# Computed mutational notes on a three-helix minibinder against a Spo0A C-terminal domain

## Target and site

The target is the sporulation initiation factor Spo0A C terminal from an unclassified member of the Caudoviricetes; the sequence may represent one domain of the protein. In spore-forming bacteria, Spo0A is the transcription factor that governs entry into sporulation.

Target sequence: MNNRDEIKQELIGLGFNVNSKGIAYFIDAIEYIKENTLEWETMTIYEFIAKKHNSTISRVERTMRFAIEPAIKNIQEKYRYYYKINTSKFLNLIRIQMI

The binder is a 93-residue minibinder, and the starting design serves as the first parent sequence.

Starting design: GLVKQVKKDFKSLKKLLKQLQKDVDASDEVAIKATLQKIVFMIEDVSDDIAELEAAGPSEEIEQLKQELQQIRDEANRLVIQTLQKKAAAALQ

The two are predicted to dock like this:
Amino acid sequence: MNNRDEIKQELIGLGFNVNSKGIAYFIDAIEYIKENTLEWETMTIYEFIAKKHNSTISRVERTMRFAIEPAIKNIQEKYRYYYKINTSKFLNLIRIQMI
Amino acid sequence: GLVKQVKKDFKSLKKLLKQLQKDVDASDEVAIKATLQKIVFMIEDVSDDIAELEAAGPSEEIEQLKQELQQIRDEANRLVIQTLQKKAAAALQ
């Protein structure tokens, strides 16, 4: 199983819909974070994904925001972070674990 | 107002950065991650607040707030780099 497949299975386990366009964007985001651990700004990640998929930052942000919704409870349980979770906070939780 | 809240958050961020330096000096990985999470999430909230202020009307004061936030990001990054350097050095032992 390649690295993208491992990331995808973890996201499905958190509750992401396997058929959503947004799960692909989260896979791209997590790969970006692994290669760019010191980049804290989620806007830079949206720019990367938008360029890769010939889309816009706004469309990427919206797509990811909707895709994360079914996973929020499991994300909160995984990281024991019981406050509001958005895309940026989730991605930064992942980044902090890599440090 | 929102400018005053941002400036208050800058004071809190500076205290957290001092705490992060102490955590790094102690090589306390659990404390480093906990303090860093507080810093990163507060930076996100402040960045959103500054974006809201800019949408209502850009000004020189808002540009100064952006510059101060960037300095805080740079310091957080410096401390993360120190952490990674210490971990790499320990792995060679």
């Amino acid at each position: 199983m390649n690295n993208r497949d491992e990331i995808k299975q973890e996201l499905i386990g958190l509750g992401f819909n396997v058929n959503s366009k947004g799960i692909a964007y989260f896979i791209d985001a997590i790969e970006y974070i692994k290669e760019n651990t010191l980049e804290w700004e989620t806007m830079t990640i949206y720019e990367f994904i938008a360029k890769k998929h010939n889309s816009t930052i706004s469309r990427v942000e919206r797509t990811m925001r909707f895709a994360i919704e079914p996973a929020i409870k499991n994300i909160q349980e995984k990281y024991r972070y019981y406050y509001k979770i958005n895309t940026s906070k989730f991605l930064n939780l992942i980044r902090i674990q890599m440090i | 107002g929102l400018v005053k809240q941002v400036k208050k958050d800058f004071k809190s961020l500076k205290k957290l950065l001092k705490q992060l330096q102490k955590d790094v000096d102690a090589s306390d990985e659990v404390a480093i991650k906990a303090t860093l999470q507080k810093i990163v999430f507060m930076i996100e909230d402040v960045s959103d607040d500054i974006a809201e202020l800019e949408a209502a009307g850009p000004s020189e004061e808002i540009e100064q707030l952006k510059q101060e936030l960037q300095q805080i990001r740079d310091e957080a990054n410096r401390l993360v780099i120190q952490t990674l350097q210490k971990k790499a050095a320990a792995a060679l032992q």

Every structure and every binding effect described here is a computational prediction, not a laboratory measurement.

The site on the target combines helical residues (S88, K89, N92, L93, I96, Q97, M98) with loop residues (L38, W40, E41, Y81, I99). It is largely apolar around W40, L93, I96 and I99, and more polar around S88 and K89. The binder meets it with helices 2 and 3. On helix 2, K33, L36, Q37, V40 and F41 line the apolar part, while E44 hydrogen-bonds to target S88 and D45 forms a salt bridge with target K89. On helix 3, V80, I81 and L84 cover target L38, W40 and I99, R73 pairs with target E41, N77 hydrogen-bonds to target W40, and K87 hydrogen-bonds to the backbone of target I99.

## K33M/V80R

This design changes both binding helices. In the parent sequence, K33 on helix 2 lies against target I96, and V80 on helix 3 sits among target L38, W40 and I99. It seems that the K33M/V80R variant binds the target far less strongly than the parent sequence, as predicted. The complex is not modelled with enough confidence to read any new contacts. A plausible reason is that R80 brings a charge into apolar surroundings, but the two mutations are not separated. The starting design remains the parent sequence.

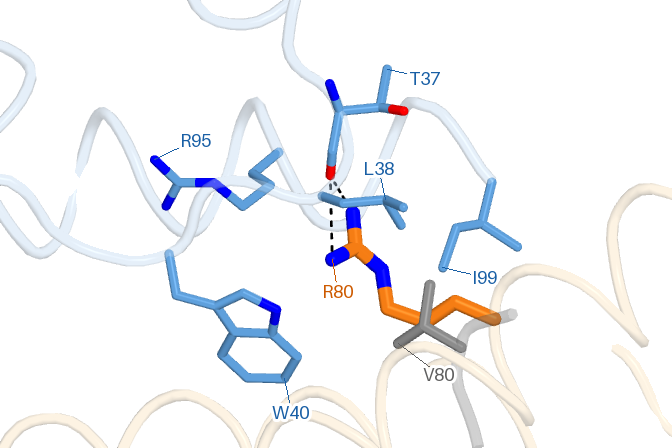
Close-up of V80R, with the old side chain in gray, the new one in orange and target residues T37, L38, W40, R95 and I99 in blue. Each close-up shows one of several predicted models, with close polar atoms joined by dashes; the discussion ignores those that don't recur across predictions.

## Q37V/A76K

Q37 on helix 2 rests on target L93 and I96; A76 on helix 3 has no steady target contact. If the binder takes on Q37V/A76K, its engagement with the target will likely be enhanced. V37 keeps the contacts with target L93 and I96, and K76 now reaches target W40. Elsewhere, L36 loses its contact with target W40, and V80 loses target L38. An apolar valine may suit L93 and I96 better than a polar glutamine does, although the gain belongs to the pair and cannot be assigned to either mutation. Q37V/A76K is carried forward as the new parent sequence.

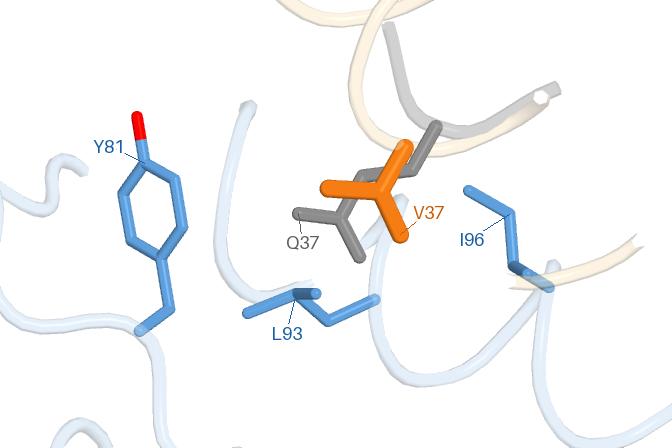
Close-up of Q37V with target residues Y81, L93 and I96.

## E44M

In the parent sequence, E44 on helix 2 hydrogen-bonds to target S88 and N92 and also packs against S88. As a result of E44M, predicted affinity increases. M44 gives up the hydrogen bonds and instead lies against target S88 and K89, while the neighboring D45 loses its salt bridge with K89. The lost polar contacts would not by themselves suggest a gain; one possible reason is that an uncharged methionine is easier to bury than a glutamate. E44M joins Q37V/A76K in the parent sequence.

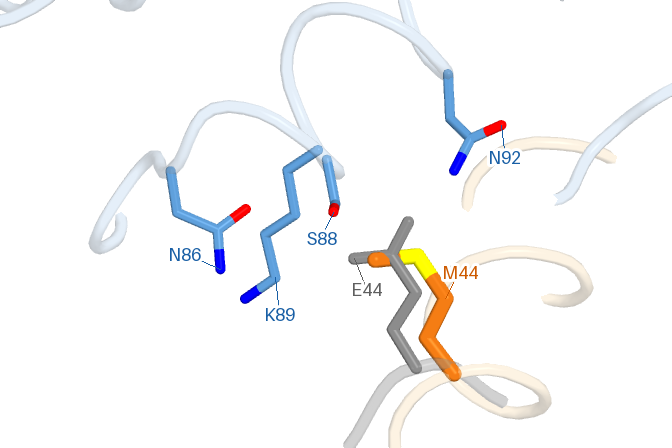
Close-up of E44M with target residues N86, S88, K89 and N92.

## K87R

K87, on helix 3, hydrogen-bonds to the backbone of target I99. The K87R mutant is classified, by prediction, as affinity-neutral. R87 keeps that hydrogen bond and adds packing against I99. Both side chains are long and positively charged, which probably explains why the exchange is tolerated. The parent sequence is unchanged.

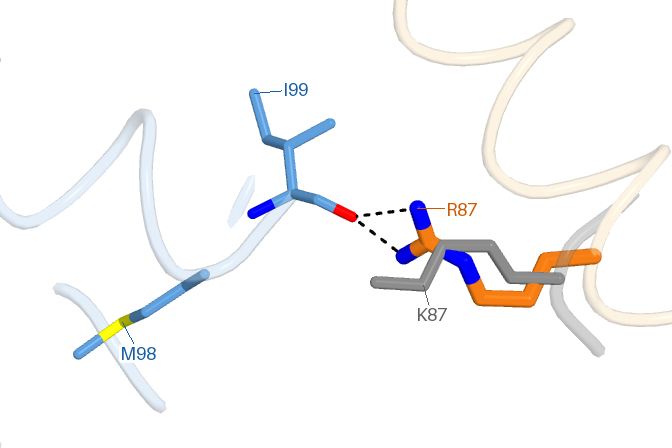
Close-up of K87R with target residues M98 and I99.

## E29M

E29 lies on helix 2, one turn before K33, and has no steady contact with the target. It is E29M that is being evaluated, and the resulting binder is predicted to be as tight a binder of the target as the parent sequence. M29 now packs against target I99, an apolar pairing that looks favorable on paper. The contacts do not explain why it brings no predicted gain. The parent sequence stays as it was.

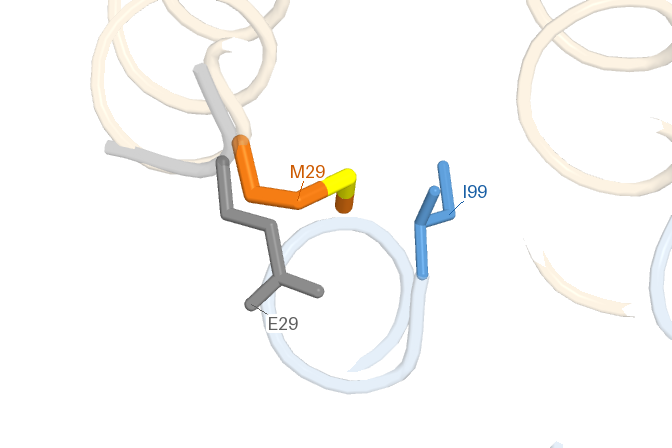
Close-up of E29M with target residue I99.

## E52Q

E52 is further along helix 2, away from any steady target contact. It seems that the E52Q variant binds the target about as strongly as the parent sequence, according to the prediction. Q52 makes no steady contact either. Removing a negative charge here probably matters little because the residue does not take part in the interface. The mutation is not carried forward.

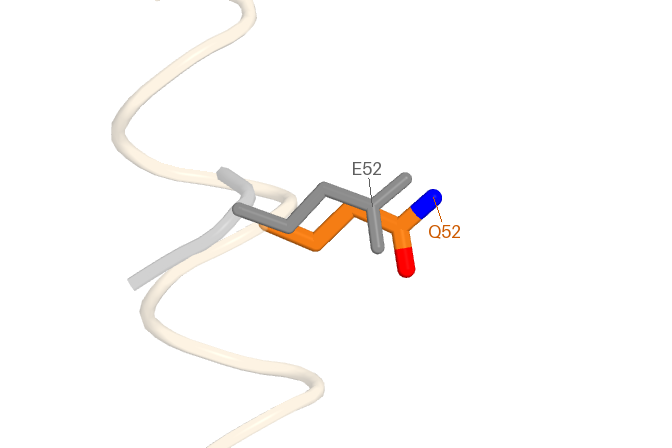
Close-up of E52Q, with no target residue close enough to be drawn.

## E29M/Q71K

This design revisits E29M and combines it with Q71K on helix 3. Neither E29 nor Q71 has a steady target contact in the parent sequence. If the binder takes on E29M/Q71K, its engagement with the target will likely be preserved. M29 again packs against target I99, while K71 touches nothing steadily. The added positive charge at position 71 probably lies too far from the target to have much influence. The parent sequence is retained.

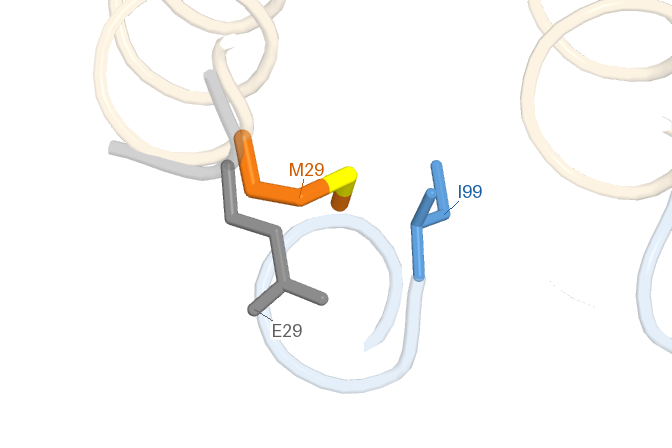
Close-up of E29M, from the design that also carries Q71K, with target residue I99.

## I62T

I62 belongs to helix 3 and has no steady contact with the target. As a result of I62T, predicted affinity holds. T62 is likewise without a steady target contact, so exchanging an apolar side chain for a more polar one leaves the modelled interface largely untouched. The parent sequence does not change.

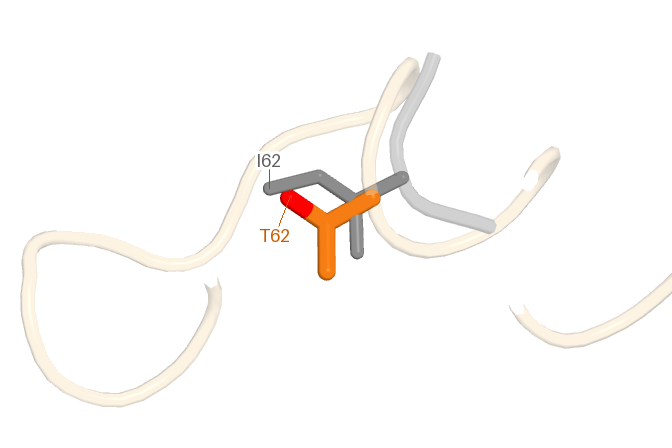
Close-up of I62T, with no target residue close enough to be drawn.

## V40P/L84M

V40 sits mid-interface on helix 2, against target W40, N92 and I96. L84 on helix 3 packs against target I99. The V40P/L84M mutant is classified, by prediction, as strongly affinity-reducing. P40 keeps only target W40, and M84 leaves I99 for target T37. The disturbance spreads: K33 loses its packing on target Q97 and its hydrogen bond to the Q97 backbone, and V37 loses target L93. Proline is a poor fit within a helix, which may account for much of this, though L84M is not tested apart from it. The parent sequence stands.

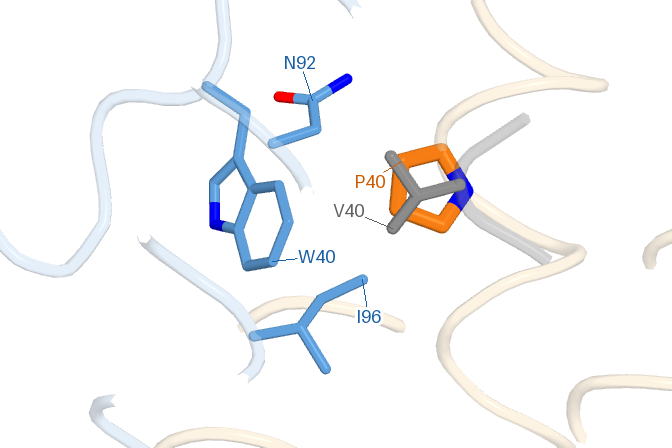
Close-up of V40P with target residues W40, N92 and I96.

## F41Y/L84V

F41 on helix 2 packs against target Y81, K89 and L93, and L84 on helix 3 against target I99. It is F41Y/L84V that is being evaluated, and the resulting binder is predicted to be a looser binder of the target than the parent sequence. Y41 retains K89, now with a hydrogen bond to its backbone, but loses Y81 and L93. V84 has no steady target contact. V37 gains target Y81 and loses L93. The weaker apolar coverage is a likely cause, shared between two mutations that this design cannot separate. Neither is carried forward.

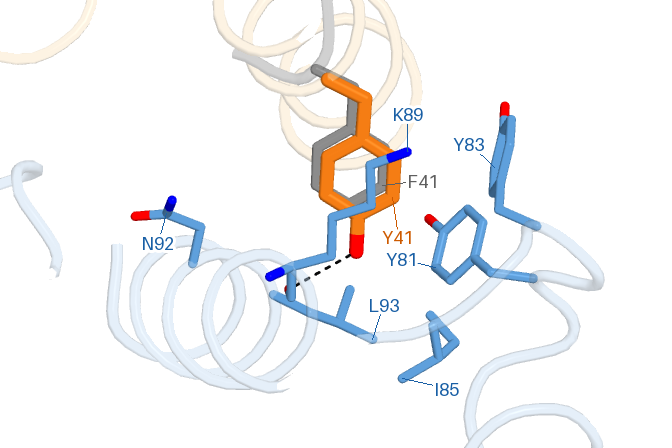
Close-up of F41Y with target residues Y81, Y83, I85, K89, N92 and L93.

## L36I/K87M

L36 on helix 2 packs against target I96; K87 on helix 3 hydrogen-bonds to the backbone of target I99. It seems that the L36I/K87M variant binds the target far less strongly than the parent sequence, in the computed comparison. I36 still meets I96, and M87 packs against I99 but cannot replace the hydrogen bond. K33 gains a contact with I99. Loss of the polar interaction at position 87 may contribute, but the contribution of L36I remains unresolved. The parent sequence is kept.

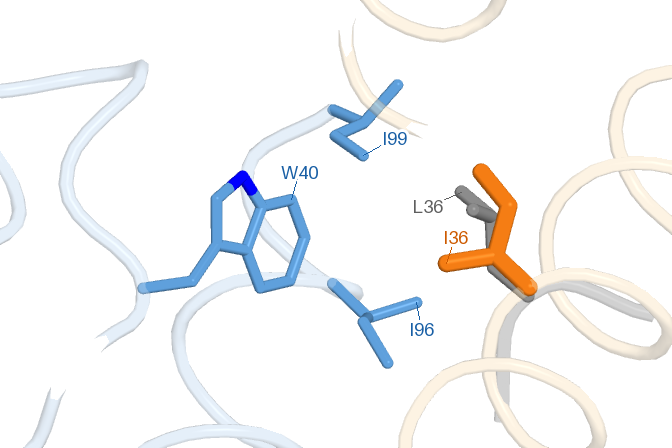
Close-up of L36I with target residues W40, I96 and I99.

## K33D

K33 on helix 2 packs against target I96 and Q97 and hydrogen-bonds to the backbone of Q97. If the binder takes on K33D, its engagement with the target will likely be impaired. D33 keeps I96 but loses both interactions with Q97; elsewhere, N77 gains target L38. Aspartate is shorter than lysine and carries the opposite charge, so it probably cannot fill the same role. The parent sequence keeps K33.

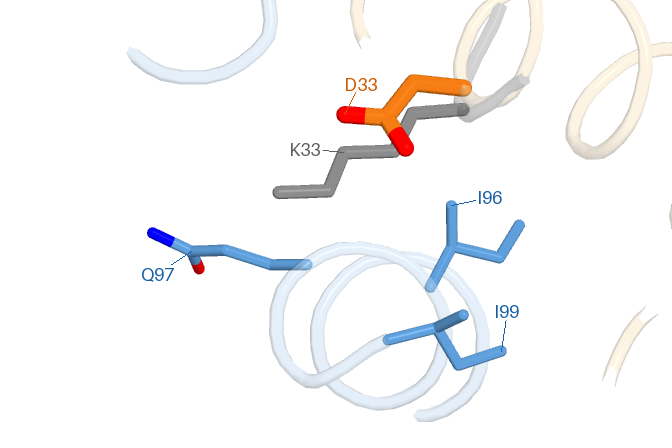
Close-up of K33D with target residues I96, Q97 and I99.

## F41W

Here F41, which packs against target Y81, K89 and L93, is changed alone. As a result of F41W, predicted affinity decreases sharply. W41 holds on to Y81 and K89, adds target Y83 and I85 and a hydrogen bond to the K89 backbone, but loses L93. V37 also gains Y81. More contacts do not mean a better prediction here; the bulk of tryptophan may simply be too great for this position. F41 stays in the parent sequence.

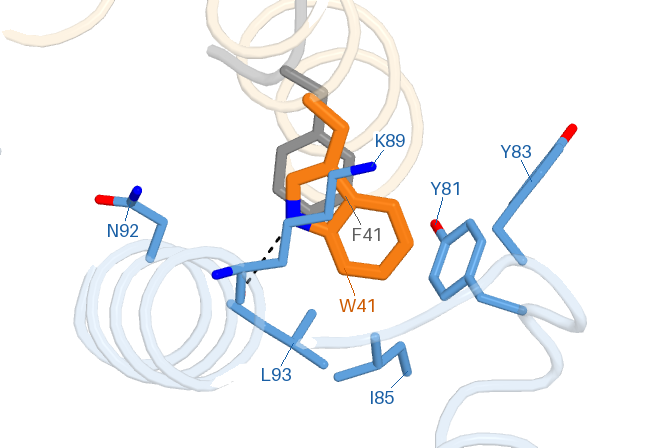
Close-up of F41W with target residues Y81, Y83, I85, K89, N92 and L93.

## F41M

The same helix 2 residue, with its contacts to target Y81, K89 and L93, now becomes methionine. The F41M mutant is classified, by prediction, as affinity-neutral. M41 preserves all of those contacts, and D45 regains a salt bridge with K89. An apolar side chain of moderate size appears sufficient here, without an aromatic ring. The parent sequence remains in place.

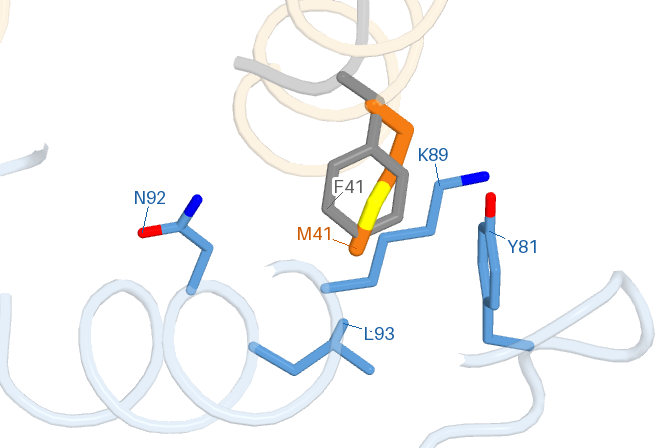
Close-up of F41M with target residues Y81, K89, N92 and L93.

## L36M

L36 on helix 2 packs against target I96. It is L36M that is being evaluated, and the resulting binder is predicted to be as tight a binder of the target as the parent sequence. M36 keeps I96 and extends to target W40 and I99, while N77 gains L38. Both residues are apolar, which fits the tolerance, but the contacts do not show why the wider reach brings no gain. L36 is retained.

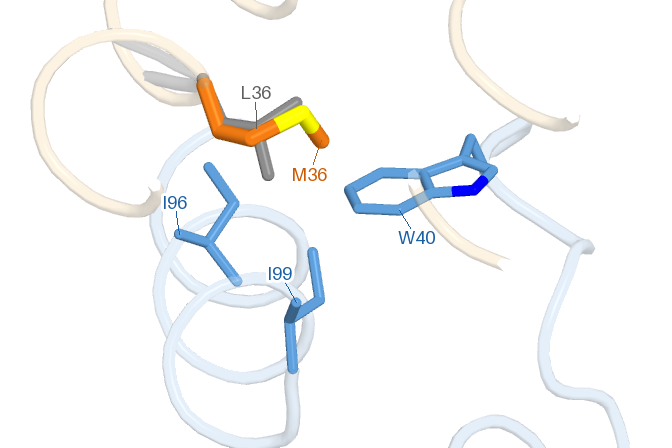
Close-up of L36M with target residues W40, I96 and I99.

## F41M/K87N

F41M returns, now with K87N on helix 3. F41 packs against target Y81, K89 and L93, and K87 hydrogen-bonds to the backbone of target I99. It seems that the F41M/K87N variant binds the target about as strongly as the parent sequence, again as a prediction. M41 keeps its predecessor's contacts, and N87 keeps the hydrogen bond. V37 gains Y81, and D45 again pairs with K89. Asparagine is polar, which may be enough to preserve the role of position 87. The parent sequence is unaltered.

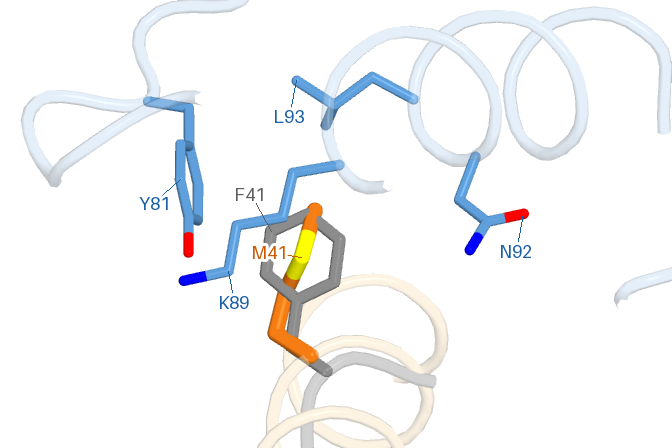
Close-up of F41M, from the design that also carries K87N, with target residues Y81, K89, N92 and L93.

## L36E/K87I

L36 packs against target I96, and K87 hydrogen-bonds to the backbone of target I99. If the binder takes on L36E/K87I, its engagement with the target will likely be severely impaired. E36 still touches I96 and forms a salt bridge with target R95, while I87 packs against I99 without the hydrogen bond. V80 gains L38, but K33 loses its hydrogen bond to the Q97 backbone, V40 loses W40, and N77 loses its hydrogen bond to W40. K76 also comes close to the like-charged R95. A charge at an apolar position is a likely problem, though the two mutations remain entangled. The parent sequence is not replaced.

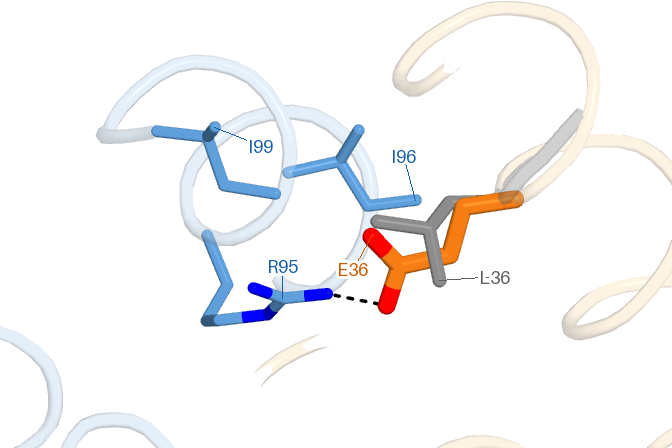
Close-up of L36E with target residues R95, I96 and I99.

## Overall best design

The best design overall is the starting design with Q37V, A76K and E44M. It is predicted to bind far more strongly than the starting design, and its interface is modelled with confidence.

Final sequence: GLVKQVKKDFKSLKKLLKQLQKDVDASDEVAIKATLVKIVFMIMDVSDDIAELEAAGPSEEIEQLKQELQQIRDEKNRLVIQTLQKKAAAALQ

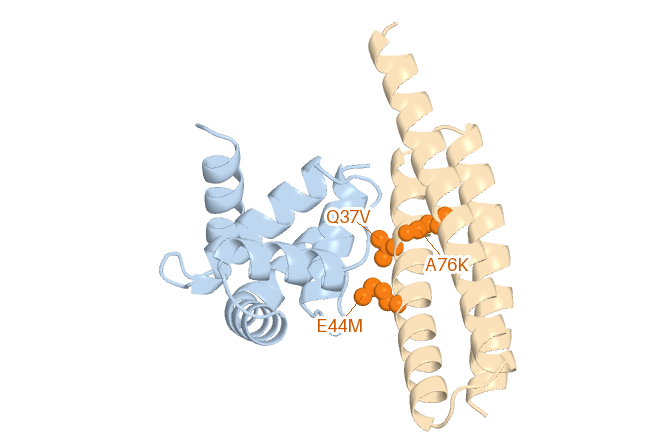
The whole final complex, with the target in pale blue, the binder in pale orange and the side chains that differ from the starting design as orange spheres.

## What this target wants from a binder

The predictions favor an apolar strip on helix 2 facing target W40, L93 and I96. Position 36 accepts leucine or methionine; the designs with isoleucine or glutamate there fare far worse, but each also changes K87. Valine at 37 is part of a favorable pair, and valine at 40 is best kept, with proline a likely hazard. Position 41 suits phenylalanine or methionine, both of which hold target L93; tryptophan is strongly disfavored, and tyrosine appears only in a weaker pair. At 44, methionine is preferred to glutamate beside target S88 and K89.

Lysine at 33 is worth keeping for its reach to target Q97: aspartate is disfavored, and methionine occurs only in a poor pair. On helix 3, position 87 favors a polar side chain that hydrogen-bonds to the backbone of target I99. Lysine, arginine and asparagine all fit that pattern, whereas methionine and isoleucine appear only in much weaker pairs. Apolar residues at 80 and 84 cover target W40 and I99, and the paired designs give reason for caution in changing them. Lysine at 76 meets W40, but its separate value is unknown.

Finally, an added contact is not a reliable sign of improvement: M29, M36 and W41 all gain contacts without a predicted benefit. Keeping the apolar core and the backbone hydrogen bonds at the helix 3 end looks more useful than adding contacts at the edge.